Mutating a nanobody against a putative Kitasatospora endonuclease

The starting design is a nanobody with this sequence: QVQLAESGGGLVQAGGSLRLSCAASGRTENIRAMGWFRQAPGKERDFVAGILVLLGATYYADSVKGRFTITRDNYKNTLYLQMDSLKPEDTAVYYCKGLVLDDSGYTTYNVWGQGTLVTVSS

Its target is a putative restriction endonuclease domain-containing protein from Kitasatospora: MWSKWMNAPARGWTGEEIGDTEFPFSWELVDGLVTPVPLHDWWHDRVRDSLNAAVRPQAVEPVSVIGPTTLVFDPCNWVRPDMVVYDASGLDVRTTVTLPLRSVLLTVEVVVPATRSTDRFRKPAQYAGGGVPSYWRVERGDDDVPVVHEFRLDPEQGVHLPVAVHEGSLRTELPFPVEIDLKRLVRR

Here is the predicted structure of the unmutated complex.
Amino acid sequence: MWSKWMNAPARGWTGEEIGDTEFPFSWELVDGLVTPVPLHDWWHDRVRDSLNAAVRPQAVEPVSVIGPTTLVFDPCNWVRPDMVVYDASGLDVRTTVTLPLRSVLLTVEVVVPATRSTDRFRKPAQYAGGGVPSYWRVERGDDDVPVVHEFRLDPEQGVHLPVAVHEGSLRTELPFPVEIDLKRLVRR
Amino acid sequence: QVQLAESGGGLVQAGGSLRLSCAASGRTENIRAMGWFRQAPGKERDFVAGILVLLGATYYADSVKGRFTITRDNYKNTLYLQMDSLKPEDTAVYYCKGLVLDDSGYTTYNVWGQGTLVTVSS
């Protein structure tokens, strides 16, 4: 396992070449490099889990919510967003290994200092390049209340462009009508 | 593969209305977004309106807001552009565009229709 992390070939690894290798950490594949997912603090994990719990009951079939989960953008680029909203139509849980990008409606990243550049620049570009229609970047705000930066795929340019910044509450119509009191996401 | 075919162009008087259609065929499940662009003589191709296929969110150029309406029939895989209150400046070849996820499911590419001419006389 350590050689695959420490000694990547010049071309990088494919996810298939990594296979079932067990690492003592969660990981992503970034241009063929096994990249550890940073250790997350209490705020990140609380917000991620609370956000999932707040969004999931508002989804109407066939729309579902999962995360963290792996999305594959090419053999050398495997990404693990904190939350994914997807259309489950035609998916079979018994045979589906990873969510196909064509089913993904929204990806969500909860930002920590170690991932700030990735979540602000690289991942939105990857998500837009895969045709993911919506992206939320969740930042730590005042009094630890999360601030949600909403982005949407622009059909003209094929990139994610900012739509809204949500403070105090999140109200949006996409991927479906969602209303969340953001102040509650950090409470016990 | 995805193919796009426009129809509905023609000659119309200023203040009139016209409805364009864009029929999508092939692997239409791979279409992520669709839109209308137009190119007037001697000008660059400009964005008119767009729609995100699964989400249904719509976008309009400032020059057409309130006058044009984009819709999509998911059952027929057909994109429409209802053009009301037409002006001579709307005269252009109108193109349908699709943002399509490739067969690998990894990245998107653009697909264009052949174009349909709209002429608005004063």
């Amino acid at each position: 396992m350590w050689s695959k992390w420490m000694n990547a070939p010049a071309r990088g690894w494919t996810g298939e070449e990594i296979g079932d290798t067990e690492f003592p950490f969660s990981w992503e594949l970034v241009d063929g490099l096994v990249t550890p997912v940073p250790l997350h603090d209490w705020w990140h994990d609380r917000v991620r889990d609370s956000l999932n719990a707040a969004v999931r009951p508002q989804a109407v079939e066939p729309v579902s919510v999962i995360g963290p989960t792996t999305l594959v953008f090419d053999p050398c680029n495997w990404v693990r967003p904190d939350m994914v909203v997807y259309d489950a139509s035609g998916l079979d849980v018994r045979t589906t290994v990873t969510l196909p990008l064509r089913s993904v409606l929204l990806t969500v990243e909860v930002v920590v200092p170690a991932t700030r550049s990735t979540d602000r620049f690289r991942k939105p570009a990857q998500y837009a390049g895969g045709g993911v229609p919506s992206y939320w970047r969740v930042e730590r705000g005042d009094d630890d209340v999360p601030v949600v930066h909403e982005f949407r795929l622009d059909p003209e340019q094929g990139v994610h462009l900012p739509v809204a910044v949500h403070e105090g509450s999140l109200r949006t119509e996409l991927p479906f009508p969602v209303e969340i009191d953001l102040k509650r996401l950090v409470r016990r | 593969q995805v193919q796009l075919a426009e129809s509905g162009g023609g000659l119309v008087q200023a203040g009139g209305s016209l409805r364009l259609s864009c029929a999508a065929s092939g692997r239409t499940e791979n279409i992520r977004a669709m839109g209308w662009f137009r190119q007037a003589p001697g000008k660059e191709r400009d964005f008119v309106a767009g729609i995100l296929v699964l989400l249904g969110a719509t976008y309009y150029a400032d020059s057409v807001k309130g006058r044009f309406t984009i819709t999509r029939d998911n059952y027929k895989n057909t994109l429409y552009l209802q053009m009301d209150s037409l002006k001579p400046e709307d005269t252009a070849v109108y193109y349908c565009k699709g943002l399509v996820l490739d067969d690998s499911g990894y990245t998107t590419y653009n697909v264009w229709g052949q174009g349909t001419l709209v002429t608005v006389s004063s």

All structures and binding outcomes here are computed predictions, and none comes from an assay. Numbering runs sequentially along each chain rather than by an antibody scheme.

The nanobody's CDR2 loop rests against a hydrophobic patch formed by target Leu105, Pro133, Leu174 and Pro175. CDR1 reaches target Arg102, while CDR3 lies along target Val72 to Pro75 and beside Gly129. All three loops and part of the framework meet the target stretch from Arg152 to Glu156. Each variant is made from, and compared with, the parent sequence, meaning the best nanobody so far.

1. What do Leu52Tyr, Leu54Asp and Leu99Lys do together? Leu52 contacts target Arg152 and Leu153, Leu54 meets target Leu105, and Leu99 touches target Leu153. Result: Predicted affinity is lower, and the variant cannot be placed reliably. Putting charges beside the target's leucines may be costly, though no single mutation can be blamed.

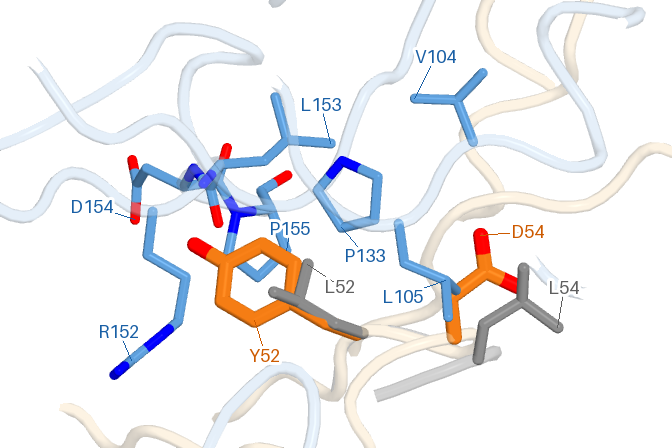
Leu52Tyr and Leu54Asp overlaid on the parent's pose near target Leu105, Arg152 and Leu153, with old side chains gray, new ones orange and target residues blue. Throughout, dashed lines are the polar contacts of just the one model drawn; a bond that most other predictions lack is treated as absent in the text.

2. How does Tyr106Val fare? The tyrosine lies across target Val72, Phe73, Asp74 and Pro75. Result: It underperforms in silico, with no dependable binding geometry. Valine is probably too short to cover the surface that the ring spans.

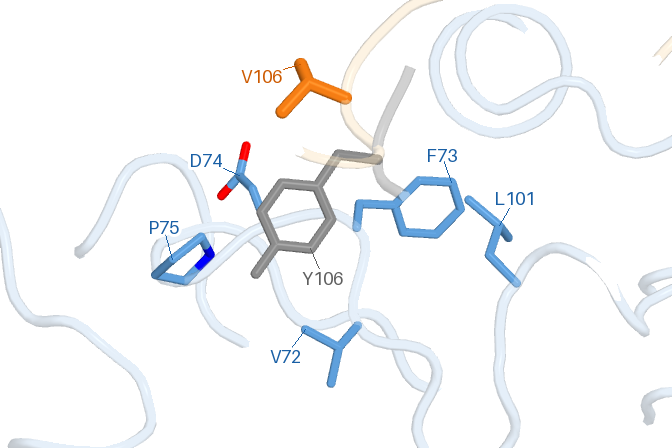
Tyr106Val beside target Val72, Phe73, Asp74 and Pro75.

3. What follows from Leu54Gly, Leu101Val and Thr107Ser? Leu54 touches target Leu105, nanobody Leu101 meets the target's own Leu101, Arg102 and Gly130, and Thr107 hydrogen-bonds to the backbone of target Gly129. Result: Computed binding goes down, and the new contacts are uncertain. All three side chains shrink, so lost packing is a plausible cause.

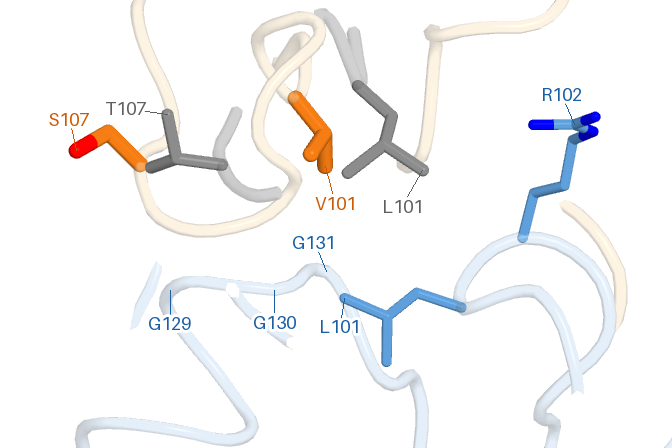
Leu101Val and Thr107Ser near target Leu101, Arg102, Gly129 and Gly130.

4. What is the effect of Gly105Asn? This CDR3 glycine only grazes target Leu101. Result: The mutation is predicted to diminish binding and leaves the pose unresolved. So slight a contact does not explain the loss, but the loop may need a backbone shape that glycine adopts more easily.

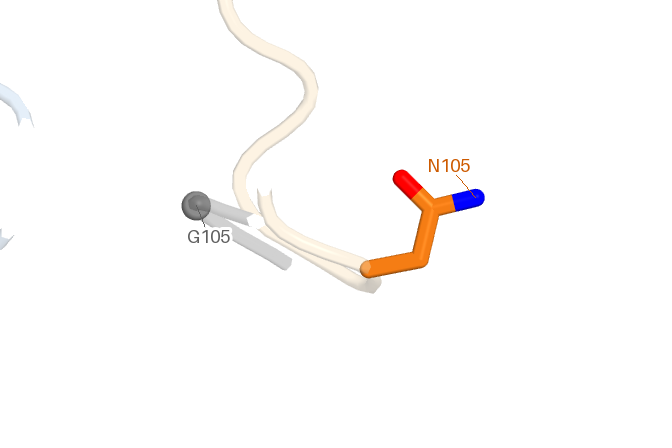
Gly105Asn overlaid on the parent's pose, with no target residue near enough to draw.

5. What happens with Leu55Phe? The leucine sits among target Leu105, Pro133, Leu174 and Pro175. Result: The change is predicted to be damaging, and no clear docking emerges. Phenylalanine is also hydrophobic, which suggests that the bulk or flat shape of its ring suits this patch poorly.

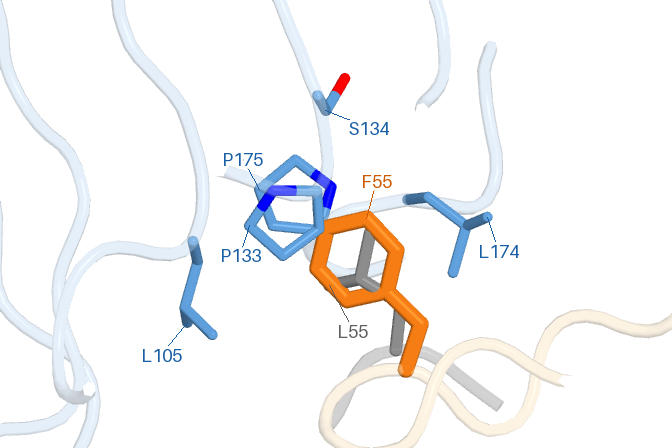
Leu55Phe among target Leu105, Pro133, Leu174 and Pro175.

6. How do Ala33Val and Leu55Ile fare as a pair? Ala33 touches target Pro155, and Leu55 occupies the patch just described. Result: Predicted affinity is higher, and this variant becomes the parent sequence. Val33 adds target Leu153, while Ile55 keeps the leucine's contacts and adds target Arg152. Elsewhere, Phe47 gains target Pro155 and Thr108 gains target Gly130, whereas Phe37 and Lys97 lose their contacts with target Glu156 and Leu99 eases away from target Leu153. Branched aliphatic side chains may fit more snugly here, though neither mutation is tested alone.

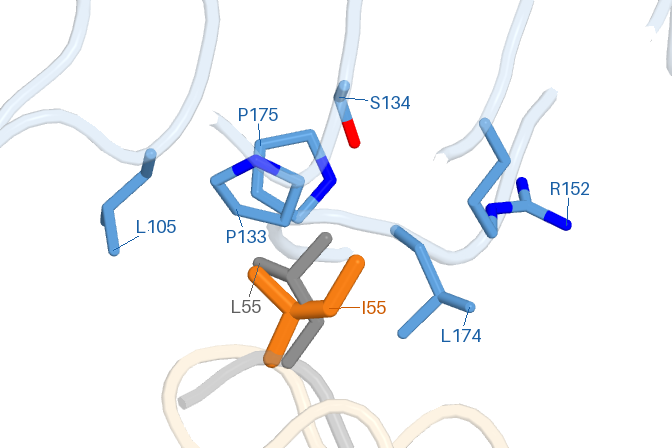
Leu55Ile with target Leu105, Pro133, Arg152, Leu174 and Pro175.

7. What comes of Leu52Met with Leu99Tyr? Leu52 now rests against target Pro133, Arg152 and Leu153, while Leu99 just brushes target Leu153. Result: Computed binding goes down sharply, with no trustworthy placement. Flexible methionine may fit less well, or tyrosine may crowd the interface.

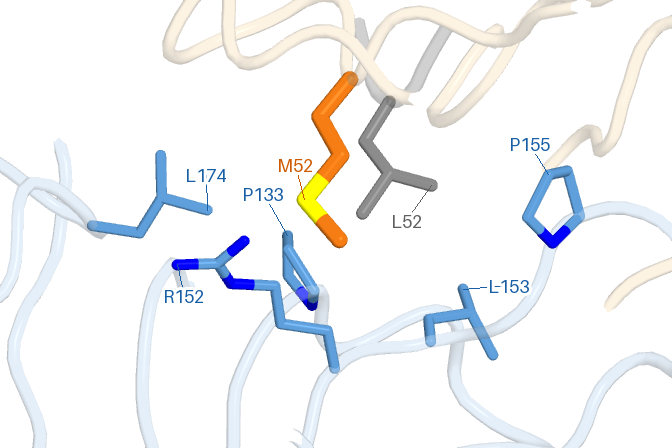
Leu52Met near target Pro133, Arg152 and Leu153.

8. What about Tyr59Trp, Lys97Glu and Tyr106Phe? Tyr59 contacts target Arg152 and Pro155, Lys97 lightly touches that proline, and Tyr106 covers target Val72 to Pro75. Result: The variant underperforms badly in silico, and its orientation is unclear. Glutamate might be repelled by target Asp154 and Glu156, but the larger ring at 59 or the missing hydroxyl at 106 could also matter.

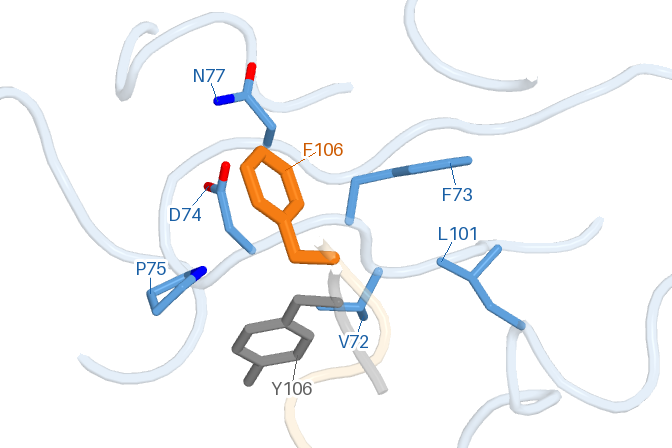
Tyr106Phe overlaid on the parent's pose beside target Val72 to Pro75.

9. How do Gly50Asp and Thr108Val affect the design? Gly50 skims target Pro155. Thr108 hydrogen-bonds to the backbone of target Gly129 through both its own backbone and its side chain, and touches target Gly130. Result: Predicted affinity is much lower, and the contacts cannot be assigned. Valine lacks threonine's hydroxyl and aspartate adds charge near an acidic stretch, so either could be responsible.

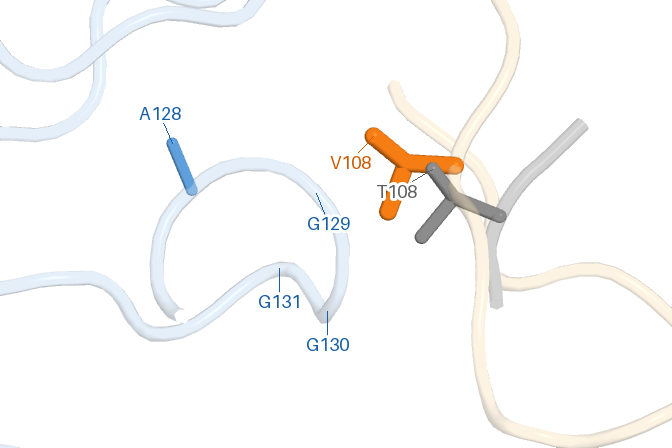
Thr108Val beside target Ala128 to Gly131.

10. What does Gly50Arg do alone? The glycine makes only marginal contact with target Pro155. Result: It is predicted to be highly damaging, with no settled pose. Since variants with either charge here do poorly, the position may simply lack room for such side chains.

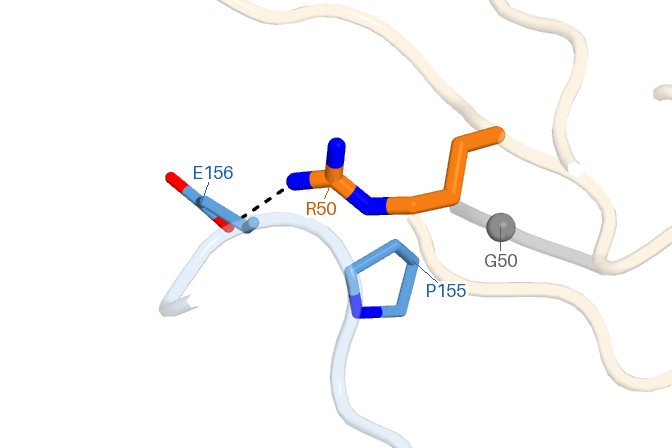
Gly50Arg near target Pro155 and Glu156.

11. How does Tyr106Ile compare with the parent sequence? The tyrosine still spans target Val72 to Pro75. Result: Computed binding goes down steeply, and the complex is poorly defined. As with valine, an aliphatic side chain seems unable to stand in for the broad phenol ring.

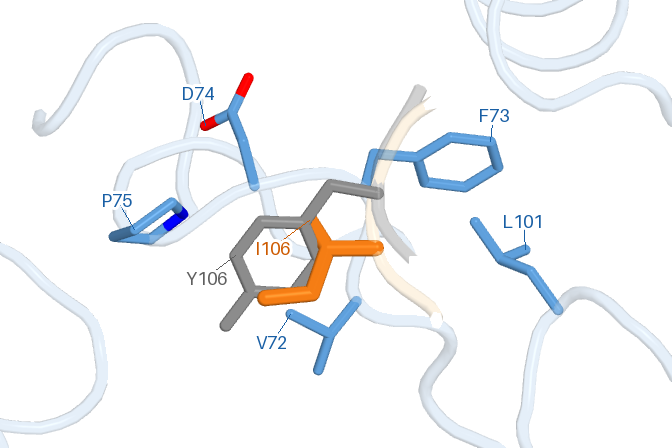
Tyr106Ile beside target Val72 to Pro75 and Leu101.

12. What happens when Leu101Gln accompanies Tyr106Lys? Nanobody Leu101 contacts target Leu101, Arg102 and Gly130, and Tyr106 lies along target Val72 to Pro75. Result: The pair is predicted to diminish binding greatly and gives no reliable arrangement. Flexible polar side chains probably replace this packing poorly, though their separate effects are unknown.

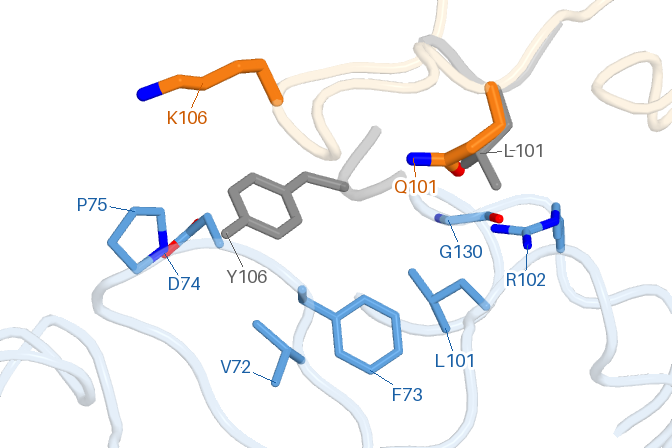
Tyr106Lys and Leu101Gln overlaid on the parent's pose near target Val72 to Pro75, Leu101 and Arg102.

13. What is the effect of Tyr59Arg? The tyrosine leans on target Arg152 and Pro155. Result: Predicted affinity is much higher, making this the new parent sequence. Arg59 forms salt bridges with target Asp154 and Glu156 and lies against Asp154 and Pro155, while nanobody Ile55 loses target Arg152. The gain likely comes from a long, positive side chain pairing with acidic groups that tyrosine leaves unengaged.

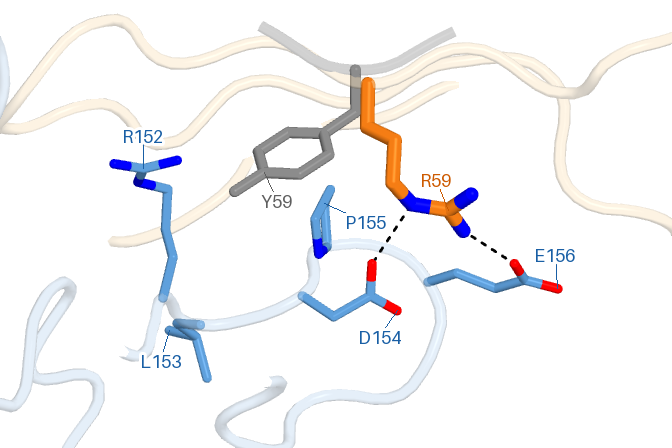
Tyr59Arg beside target Arg152 to Glu156.

14. What do Val100Thr, Asp102Thr and Thr107Arg do together? Val100 and Asp102 have no consistent contact with the target, and Thr107 hydrogen-bonds to the backbone of target Gly129. Result: The variant outperforms the parent sequence in silico and replaces it. Arg107 trades the old bond for a salt bridge with target Asp74 and a backbone-to-backbone hydrogen bond with target Phe73. Neither new threonine engages the target steadily. The salt bridge may explain the gain, but changes in loop shape or charge at 100 and 102 could contribute.

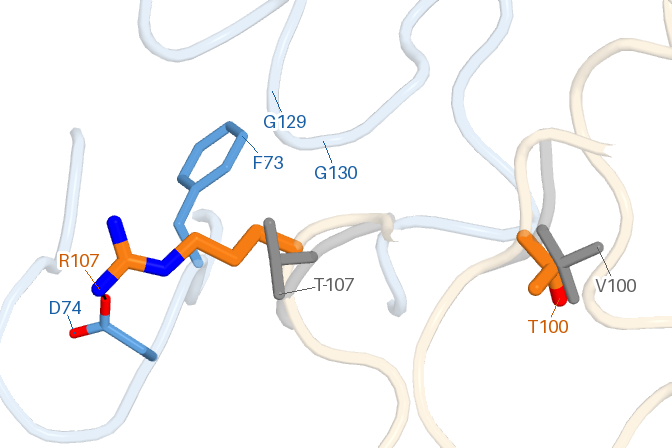
Thr107Arg and Val100Thr with target Phe73, Asp74, Gly129 and Gly130.

15. How does Thr108Tyr fare? The threonine nestles against target Gly129 and Gly130, with its backbone and side chain both bonded to Gly129. Result: Computed binding goes down by a wide margin. Tyr108 touches target Gly129 to Gly131 and hydrogen-bonds to the Gly130 backbone, but the Gly129 bonds disappear. Nanobody Arg32 loses target Gly131 and nanobody Leu101 loses target Leu101 and Gly130, although CDR2 gains some packing. The ring probably disrupts a close fit that suits a small hydroxyl-bearing residue.

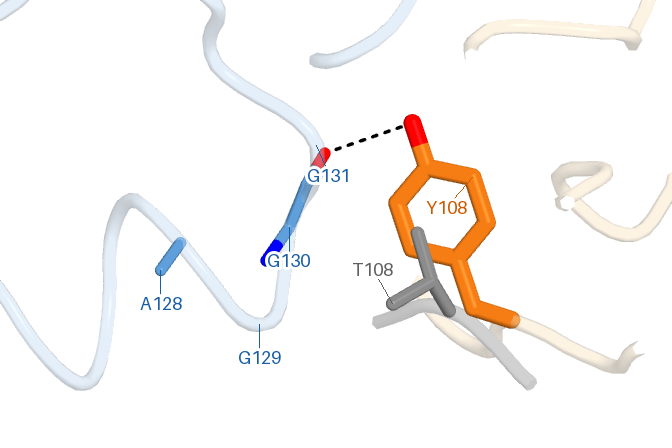
Thr108Tyr beside target Ala128 to Gly131.

16. What follows from Arg32Thr with Arg107Leu? Arg32 hydrogen-bonds to the backbone of target Arg102 and contacts that residue and Gly131. Arg107 pairs with target Asp74 and bonds to the Phe73 backbone. Result: Predicted affinity is lower, so the parent sequence stays. Thr32 retains only target Gly131. Leu107 keeps the backbone bond and touches target Asp74, but cannot form a salt bridge. Nanobody Leu101 also loses target Gly130, while Leu54 gains target Pro133 and Ile55 gains target Leu105. Losing either arginine's polar interaction could account for the decline.

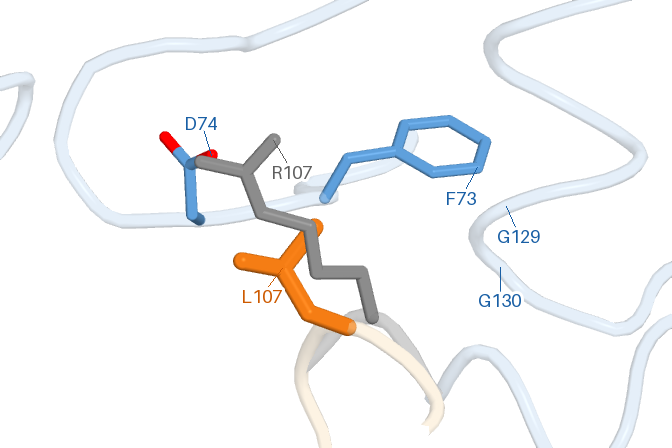
Arg107Leu near target Phe73, Asp74, Gly129 and Gly130.

The best design overall is variant 14, which carries Ala33Val, Leu55Ile, Tyr59Arg, Val100Thr, Asp102Thr and Thr107Arg. Its predicted affinity is much higher than that of the starting design, and its interface is modelled with confidence.

Its sequence is: QVQLAESGGGLVQAGGSLRLSCAASGRTENIRVMGWFRQAPGKERDFVAGILVLIGATRYADSVKGRFTITRDNYKNTLYLQMDSLKPEDTAVYYCKGLTLTDSGYRTYNVWGQGTLVTVSS

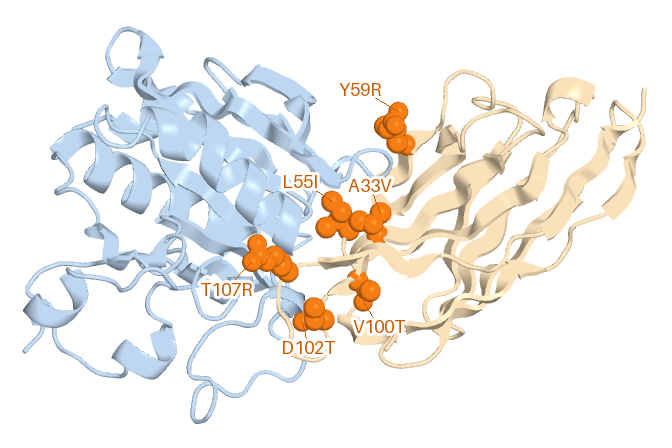
The final complex, with the target pale blue, the nanobody pale orange and side chains that differ from the start as orange spheres.

What does this target want from a binder? The predictions favor positive charge placed within reach of its acidic residues. The clearest case is Arg59 against target Asp154 and Glu156. Arg107 against target Asp74 fits the same pattern, although it is only tested alongside other mutations.

They also favor aliphatic side chains on the hydrophobic surfaces: Val33 and Leu52 around target Leu153, Leu54 on target Leu105, Ile55 among target Pro133, Leu174 and Pro175, and Leu101 against the target's Leu101. Tyrosine is preferred at 106, along target Val72 to Pro75. Hydrogen bonds to the target's backbone, from Thr108 to Gly129 and from Arg32 to Arg102, complete the interface.

Single mutations argue against phenylalanine at nanobody position 55, valine or isoleucine at 106 and tyrosine at 108, and for keeping glycine at 50 and 105. Less directly, combined mutations suggest that shrinking the interface leucines or making them polar lowers predicted binding.